# Substitutions in a minibinder against a Bowmanella RidA family protein

The starting design is a helical minibinder of 82 residues that rests mainly its fourth and fifth helices against the target, a RidA family protein from Bowmanella.

Target sequence: MLKWLVASLFCITLGVGECQSAPNAQVIERKHYAPFEQEIGFSMVSRVGDQLYLSGIVGAGGDVAAQLQSCYQTIGEILADYGTDTRAIIRETIYTLDMEALKKAQDLRKTFFTHGSYPSATWVQVERLYSEELLIEVEVQVLLAEKGEN

Starting binder sequence: RFREEFIESLRDMGLDDIAEVADEYFDEAEEAEDEEEYIEYYRQMAEYLAEKSHKAIYMFMMFLIHYLPKDDRAIRRAIIRQ

In silico complex, binder last:
Amino acid sequence: MLKWLVASLFCITLGVGECQSAPNAQVIERKHYAPFEQEIGFSMVSRVGDQLYLSGIVGAGGDVAAQLQSCYQTIGEILADYGTDTRAIIRETIYTLDMEALKKAQDLRKTFFTHGSYPSATWVQVERLYSEELLIEVEVQVLLAEKGEN
Amino acid sequence: RFREEFIESLRDMGLDDIAEVADEYFDEAEEAEDEEEYIEYYRQMAEYLAEKSHKAIYMFMMFLIHYLPKDDRAIRRAIIRQ
């Protein structure tokens, strides 16, 4: 990442061609982990600037609470790849087959946000997820901080 | 093939040591005498993956969902609902 330099100072009054800052183009950087993503047609992560859009994450476990924890453990590892953690999550959408079980897991969910900064959230009950073994799916959007936003 | 692509995905993630151990579990499973023993090796592999990397177990789970035939879903249940 090269900083564009001092020349921008002299171009303020005239649309500074020579002071071309980094393009403000909307470059979408996509991260794939496995060939099934291409075969189905999705990307695990899409990044635009400081924003990350994660595909819905599913988890393993015998019940909603166990699968929820598995989801957030995986999300945490993905966020760590980007140098961040759950503090940077600005939007959470949870899809579940059993809303009452998700409500009972509220205290568990709060432990994934140890700093106490909770995202904007939607929780919804659905009839079916992608595979019959799945009880819950967690979708998050992330805003990467430029400085230590705490 | 499910096995080959899963192992390649682990290596692409920089998880080569984990991939080697998973490969050994696949070898044992292919030598299993019955379905119960076959599933047990997959369960042991899943426990190993979960201990080492949450991304690894997530990836294994997704490979089971996407690449196993419908009539092999006993393995998916054993791994995903465990």
């Amino acid at each position: 990442m090269l900083k564009w330099l001092v020349a921008s100072l002299f171009c303020i009054t005239l649309g500074v061609g020579e002071c071309q800052s980094a393009p403000n183009a909307q470059v979408i950087e996509r991260k794939h982990y496995a060939p099934f993503e291409q075969e189905i047609g999705f990307s695990m992560v899409s990044r635009v600037g400081d924003q990350l859009y994660l595909s819905g994450i599913v988890g393993a476990g015998g019940d909603v609470a166990a699968q929820l924890q598995s989801c957030y453990q995986t999300i945490g590892e993905i966020l760590a790849d980007y140098g961040t953690d759950t503090r940077a999550i600005i939007r959470e959408t949870i899809y579940t087959l059993d809303m009452e079980a998700l409500k009972k897991a509220q205290d568990l969910r709060k432990t994934f946000f140890t700093h106490g900064s909770y995202p904007s959230a939607t929780w919804v009950q659905v009839e079916r997820l992608y595979s019959e073994e799945l009880l819950i799916e967690v979708e998050v959007q992330v805003l990467l901080a430029e400085k230590g936003e705490n | 093939r499910f096995r080959e692509e899963f192992i390649e995905s682990l290596r692409d993630m920089g998880l080569d040591d984990i991939a080697e151990v998973a490969d050994e579990y696949f070898d044992e499973a292919e030598e299993a005498e019955d379905e119960e023993e076959y599933i047990e090796y997959y369960r042991q592999m899943a426990e190993y993956l979960a201990e080492k990397s949450h991304k690894a177990i997530y990836m294994f789970m997704m490979f089971l969902i996407h690449y196993l035939p419908k009539d092999d879903r006993a393995i998916r249940r054993a791994i995903i609902r465990q």

The binder's helix 4 begins beside the target's acidic E77 and D81, then crosses a largely nonpolar surface that includes target F36, M44, V58 and Y130. Helix 5 meets the target loops carrying G61, G62, E132 and E133, while helix 1 touches target Y33 and P35.

All structures and effects here come from computation, not from experiment. Each trial alters the template, meaning the best design so far, and is compared with it.

## Trial 1: H54L

Binder H54, early in helix 4, lies against target Q73 and E77 and makes a backbone hydrogen bond to E77. What happens with leucine here?

The variant is expected to be a far weaker binder. L54 still touches target E77, but the hydrogen bonds to it from binder positions 53 and 54 disappear. Leucine seems to unsettle a polar anchor at the start of the helix.

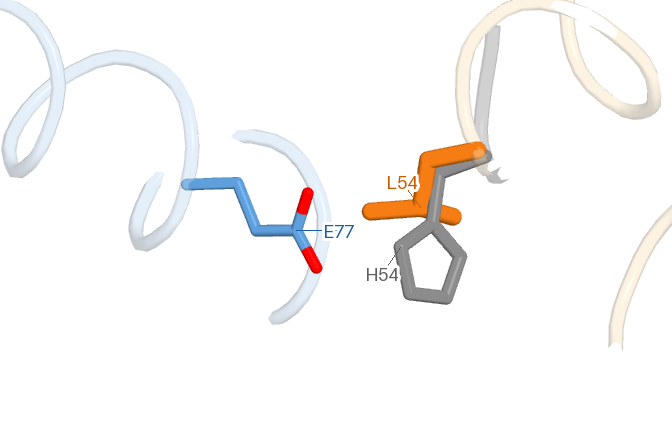
H54L beside target E77, with the old binder laid onto the new pose, the old side chain gray, the new one orange and the target blue. Only one of the repeated predictions is pictured each time, with dashes for its possible hydrogen bonds; the description keeps to bonds found in a majority of the models.

## Trial 2: M61I and Y67E

In helix 4, M61 rests on target V58, G59 and A60, while Y67 contacts and hydrogen-bonds to target F36 and E39. How do isoleucine and glutamate fare?

By the model, this design is less likely to bind. I61 no longer reaches target V58, and E67 trades the tyrosine's contacts for a like charge near target E39. Lost packing, repulsion or both could be responsible.

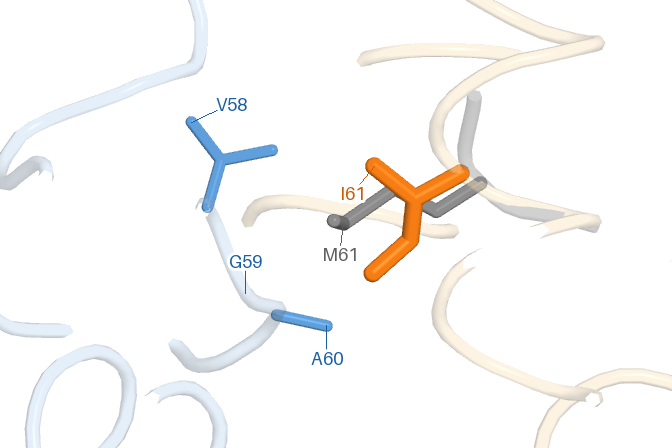
M61I with target V58, G59 and A60.

## Trial 3: Y67E and R76K

Binder Y67 sits on target F36 and E39, and R76 in helix 5 forms a salt bridge with target E133. What if they become glutamate and lysine?

A weaker binder is expected. E67 has no lasting contact, and K76 touches target E133 without the salt bridge. Y67E is common to this trial and the last, which casts suspicion on it without isolating it.

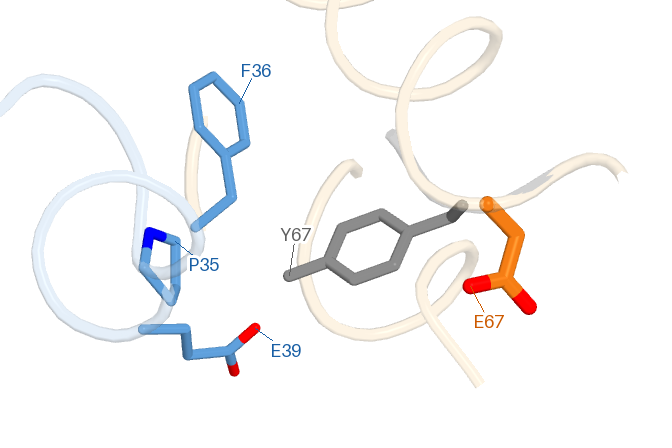
Y67E with target P35, F36 and E39.

## Trial 4: F63V and R73K

F63 in helix 4 covers target A34, P35 and F36, and R73 in helix 5 pairs with target E132. What do valine and lysine do?

The model finds binding about equally likely, so the template stays. V63 retains only target F36, while K73 preserves the salt bridge. A large ring at position 63 appears dispensable, at least in this pairing.

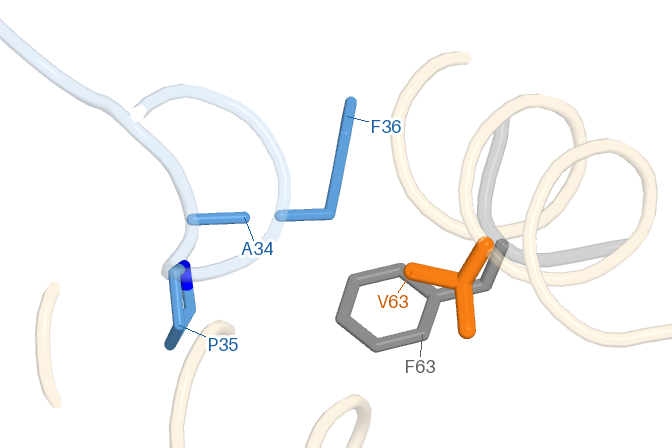
F63V with target A34, P35 and F36.

## Trial 5: H54L and H66W

Binder H54 contacts target Q73 and E77, and H66, farther along helix 4, contacts target F36 and I40. What follows from leucine at 54 with tryptophan at 66?

This pair is expected to give a weaker binder. L54 only grazes its neighbors, and binder S53 again loses its hydrogen bond. W66 reaches target I40, F42 and Y130. The setback is smaller than with H54L alone, suggesting that the larger ring partly compensates.

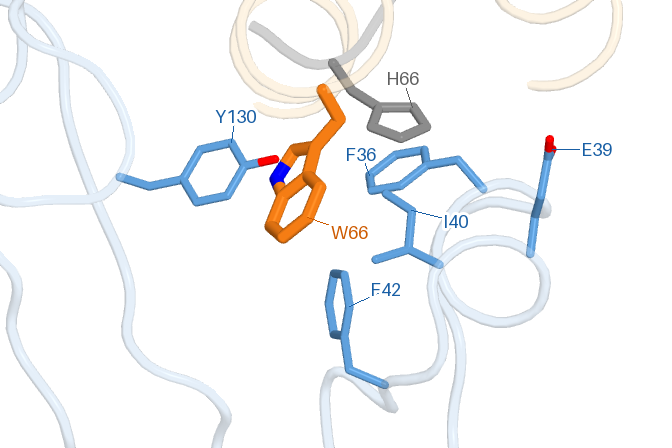
H66W with target F36, E39, I40, F42 and Y130.

## Trial 6: H54L and K55H

Binder H54 and K55 both make backbone hydrogen bonds to target E77, and K55 forms a salt bridge with target D81. How does the design respond to leucine and histidine?

It is far less likely to bind, by the model. Those hydrogen bonds and the salt bridge vanish, and H55 lies against target Y33 instead. H54L alone is already very costly, so the share due to K55H is unclear.

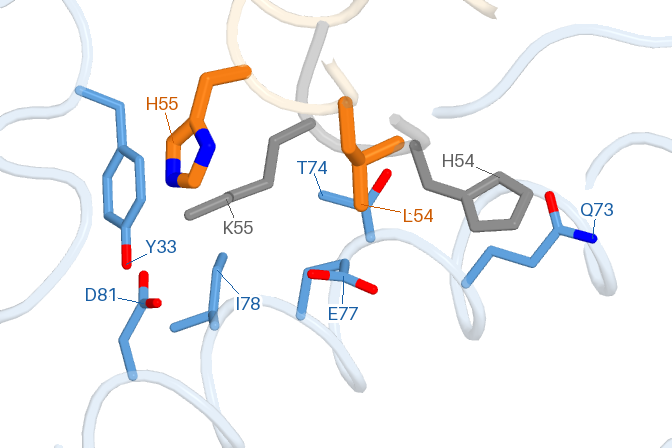
H54L and K55H with target Y33, Q73, E77 and D81.

## Trial 7: Y58H and H66F

In helix 4, Y58 sits among target M44, I57, V58 and T74, and H66 touches target F36 and I40. What comes of histidine at 58 and phenylalanine at 66?

The result is expected to be a stronger binder and becomes the template. H58 keeps the tyrosine's neighbors, while F66 adds target F42 and Y130. A nonpolar ring plausibly suits this aromatic cluster better than histidine, although neither substitution is tested alone.

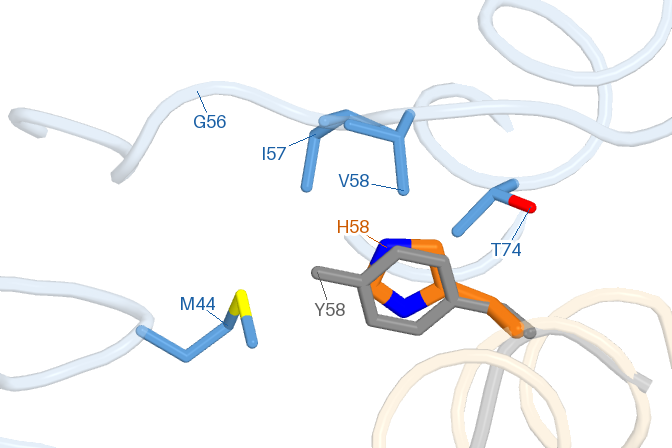
Y58H with target M44, I57, V58 and T74.

## Trial 8: I80N and R81V

In helix 5, I80 and R81 hydrogen-bond to the backbone of target G61 and G62, respectively. Both touch target E133, and R81 also reaches target L135. What is the effect of asparagine and valine?

Binding becomes far less likely, by the model. N80 bonds to both glycines but leaves target E133, and V81 makes no stable contact. Backbone hydrogen bonds apparently cannot make up for the lost packing.

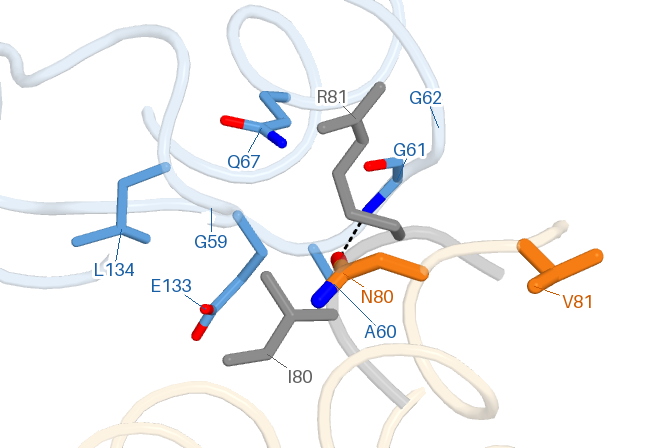
I80N and R81V with target G61, G62, E133 and their neighbors.

## Trial 9: R73M and R81Q

Binder R73 pairs with target E132, while R81 spans target G62, E133 and L135. What if uncharged methionine and glutamine replace them?

The design is expected to be a weaker binder. M73 touches target E132 without a salt bridge. Q81 hydrogen-bonds to the backbone of target E133 but gives up G62 and L135, so its shorter reach may contribute.

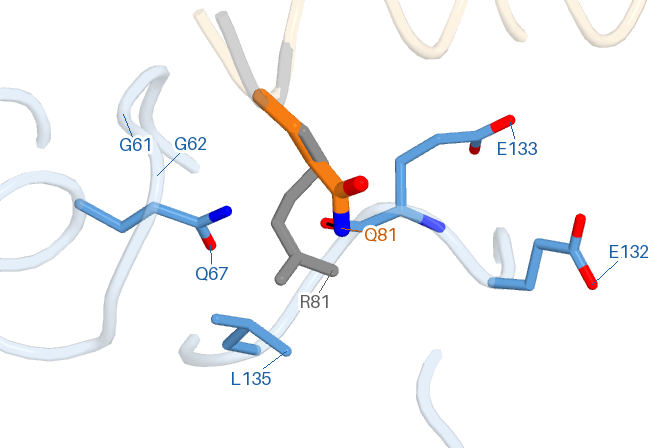
R81Q with target G62, E132, E133 and L135.

## Trial 10: R76K and R81K

Binder R76 forms a salt bridge with target E133, and R81 contacts target G62, E133 and L135. How do lysines at both positions compare?

By the model, they make binding less likely. Each keeps only a packing contact with target E133. Positive charge alone seems insufficient, perhaps because arginine's broad guanidinium group offers more ways to hydrogen-bond.

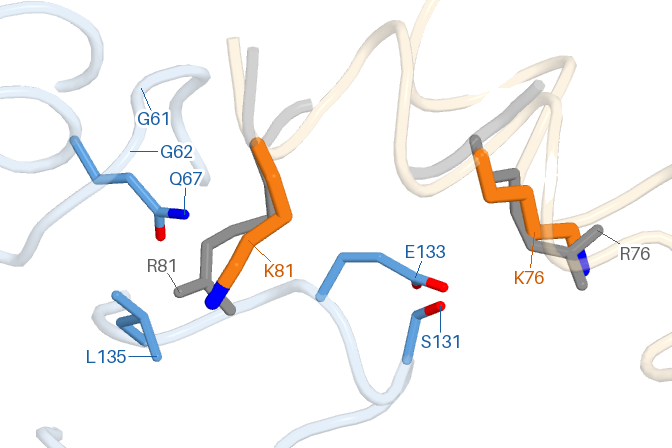
R76K and R81K with target G62, S131, E133 and L135.

## Trial 11: F2L and R73D

F2 in helix 1 has no lasting target contact, and binder R73 forms a salt bridge with target E132. What happens with leucine at 2 and aspartate at 73?

A stronger binder is expected, and both substitutions enter the template. L2 remains off the interface, while D73 sits near the like charges of target E132 and E133. These contacts do not explain the gain, but the salt bridge is evidently not essential.

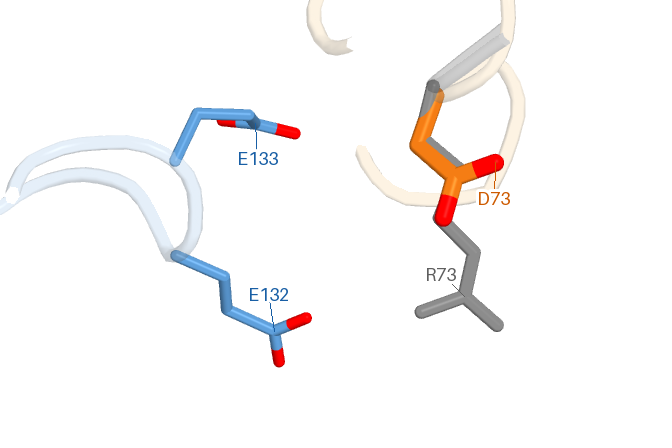
R73D with target E132 and E133.

## Trial 12: A46N and D71E

Neither binder A46, in helix 3, nor D71, in a loop, steadily touches the target. What do asparagine and glutamate change?

Expected binding is about the same, and the template is kept. Neither new residue engages the target, which probably accounts for the result despite some shifted contacts elsewhere.

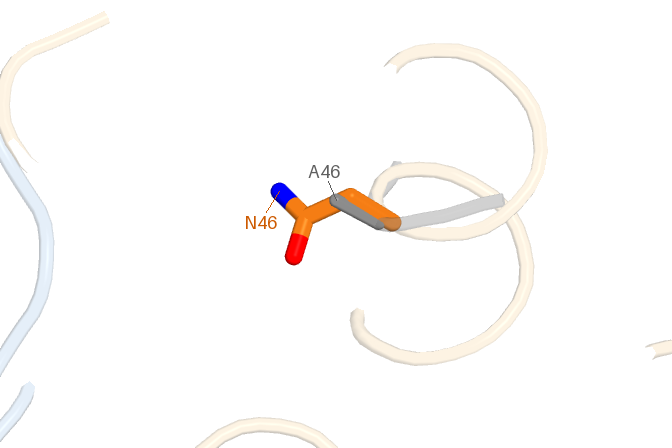
A46N, with no target residue close enough to draw.

## Trial 13: E5N

E5 in helix 1 leans on target P35. How does asparagine do there?

The variant is about as likely to bind, by the model, and is not carried forward. N5 keeps the contact with target P35, which seems not to need a negative charge.

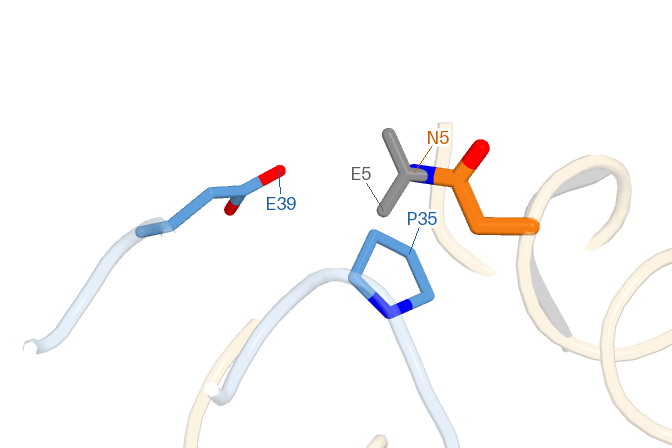
E5N with target P35 and E39.

## Trial 14: S53G

Binder S53, in the loop before helix 4, hydrogen-bonds to target E77. What follows from glycine here?

The model expects a far weaker binder. G53 only brushes target E77, and binder E5, H58 and M59 lose contact with target P35, M44 and Y33, respectively. Removing the hydroxyl and adding flexibility probably loosens an anchor that positions the wider interface.

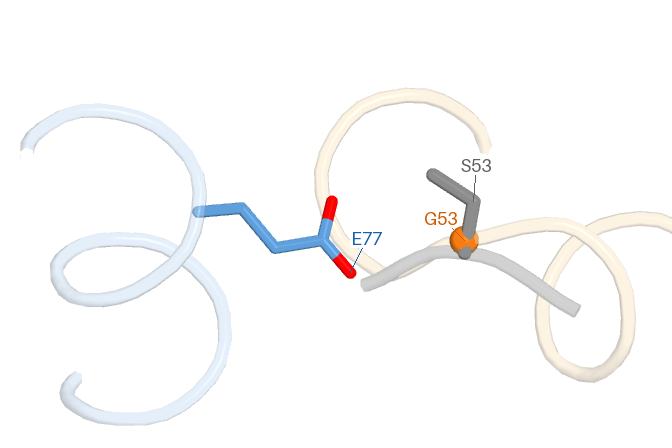
S53G with target E77.

## Trial 15: I57L

The binder's own I57, in helix 4, makes no consistent target contact. What does its isomer leucine do?

This design is more likely to bind, by the model, and becomes the template. L57 only just reaches target A60, but binder H54 gains a hydrogen bond to target Q73, and H58 gains one to the backbone of target V58. Leucine suits helices better than beta-branched isoleucine and may help its neighbors settle into place.

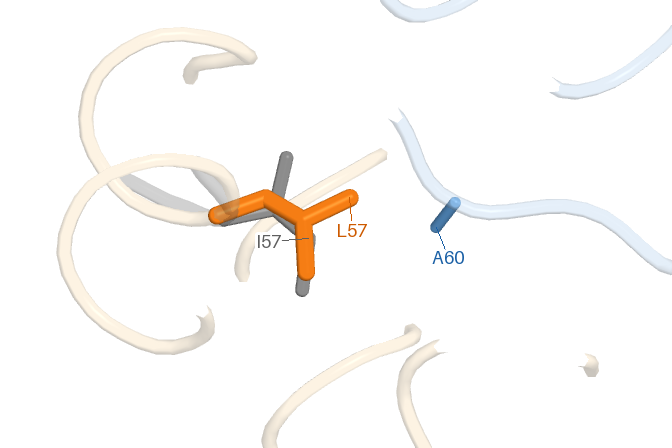
I57L with target A60.

## Trial 16: M13E and L15F

M13 in helix 1 touches target Y33, while binder L15, in a loop, has no regular target contact. How do glutamate and phenylalanine fare?

Predicted binding is essentially unchanged, so the template stands. E13 keeps target Y33 and adds a salt bridge to target K31, while F15 stays off the interface. Packing lost elsewhere, on target A34 and E77, may offset the new bridge.

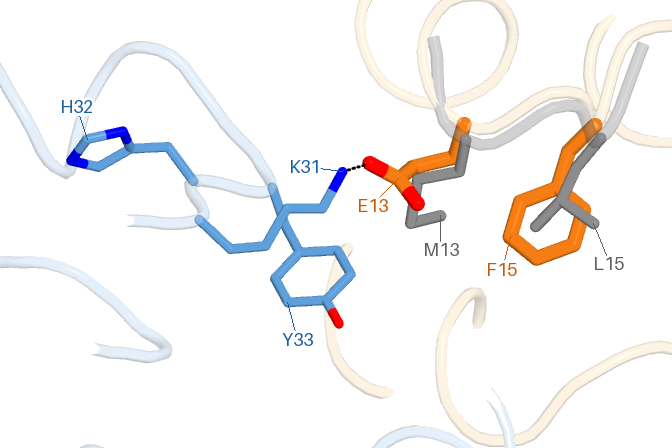
M13E and L15F with target K31, H32 and Y33.

## Trial 17: H54Y

Binder H54 now lies against target Q73 and E77, hydrogen-bonding to Q73 and, through its backbone, to T74 and E77. What if it becomes tyrosine?

An equally strong binder, roughly, is expected, and the template keeps histidine. Y54 rests on target S70, Q73 and T74 and preserves the backbone hydrogen bonds. The contrast with leucine suggests that this position tolerates a replacement that leaves the anchor on target E77 intact.

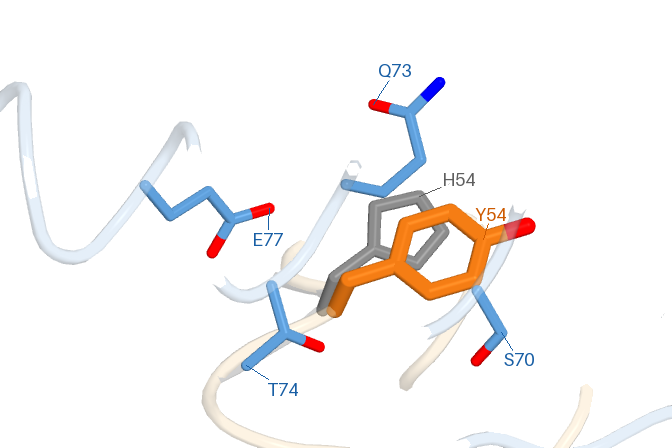
H54Y with target S70, Q73, T74 and E77.

## Trial 18: M59Y and R81H

M59 in helix 4 touches target Y33 and A34, and binder R81 holds target G62, E133 and L135. What comes of tyrosine at 59 and histidine at 81?

The pair is less likely to bind, by the model, and is set aside. Y59 adds target F36, M44 and a hydrogen bond to E37, but H81 retains only target E133. The losses at 81 may outweigh the gains, or Y59 may crowd binder H58, which loses target M44.

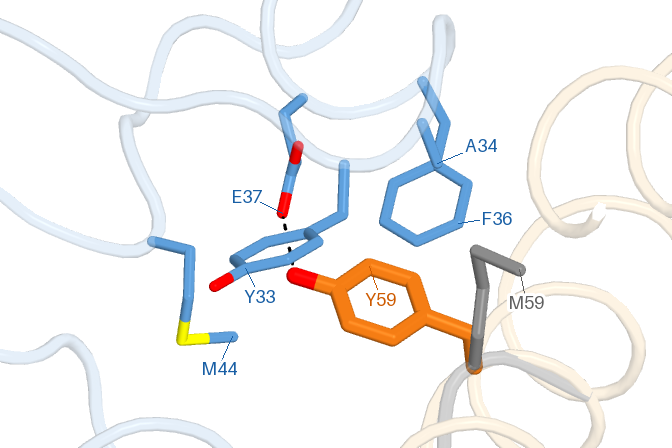
M59Y with target Y33, A34, F36, E37 and M44.

## The design with F2L, I57L, Y58H, H66F and R73D

The best design is the template from trial 15. It has a confidently predicted interface and is expected to be a far stronger binder than the starting design.

Final binder sequence: RLREEFIESLRDMGLDDIAEVADEYFDEAEEAEDEEEYIEYYRQMAEYLAEKSHKALHMFMMFLIFYLPKDDDAIRRAIIRQ

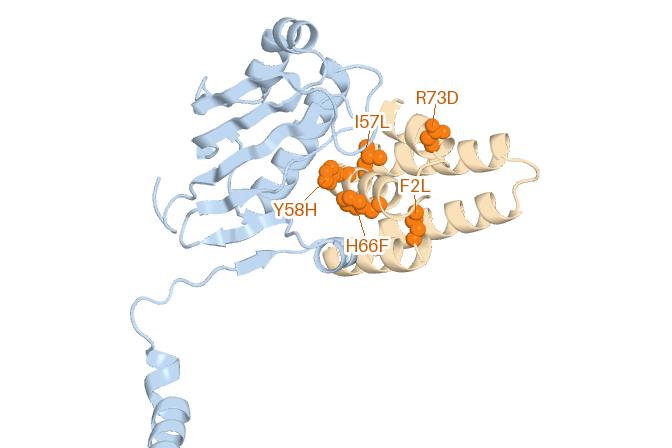
The final complex, with the target pale blue, the binder pale orange and the side chains that differ from the start as orange spheres.

## What this target wants from a binder

The predictions favor a polar anchor on target E77 and D81, built from serine at binder position 53, histidine or tyrosine at 54 and probably lysine at 55. Along helix 4, they favor leucine at 57 and the pairing of histidine at 58 with phenylalanine at 66, whose ring meets target F36, I40, F42 and Y130. The best design also keeps nonpolar packing from binder M59, M61, M62 and I65 and the ring of Y67.

In helix 5, the predictions favor arginine at 76, paired with target E133, and at 81, reaching target G62 and L135. Every design that replaces either fares worse, though always with a second substitution. Position 73 needs no positive charge despite its acidic surroundings.

The clearest substitutions to avoid, by the model, are glycine at 53 and leucine at 54, while glutamate at 67 and shorter side chains at 81 are suspect. Added contacts appear to help only while both the anchor on target E77 and the hold of helix 5 are preserved.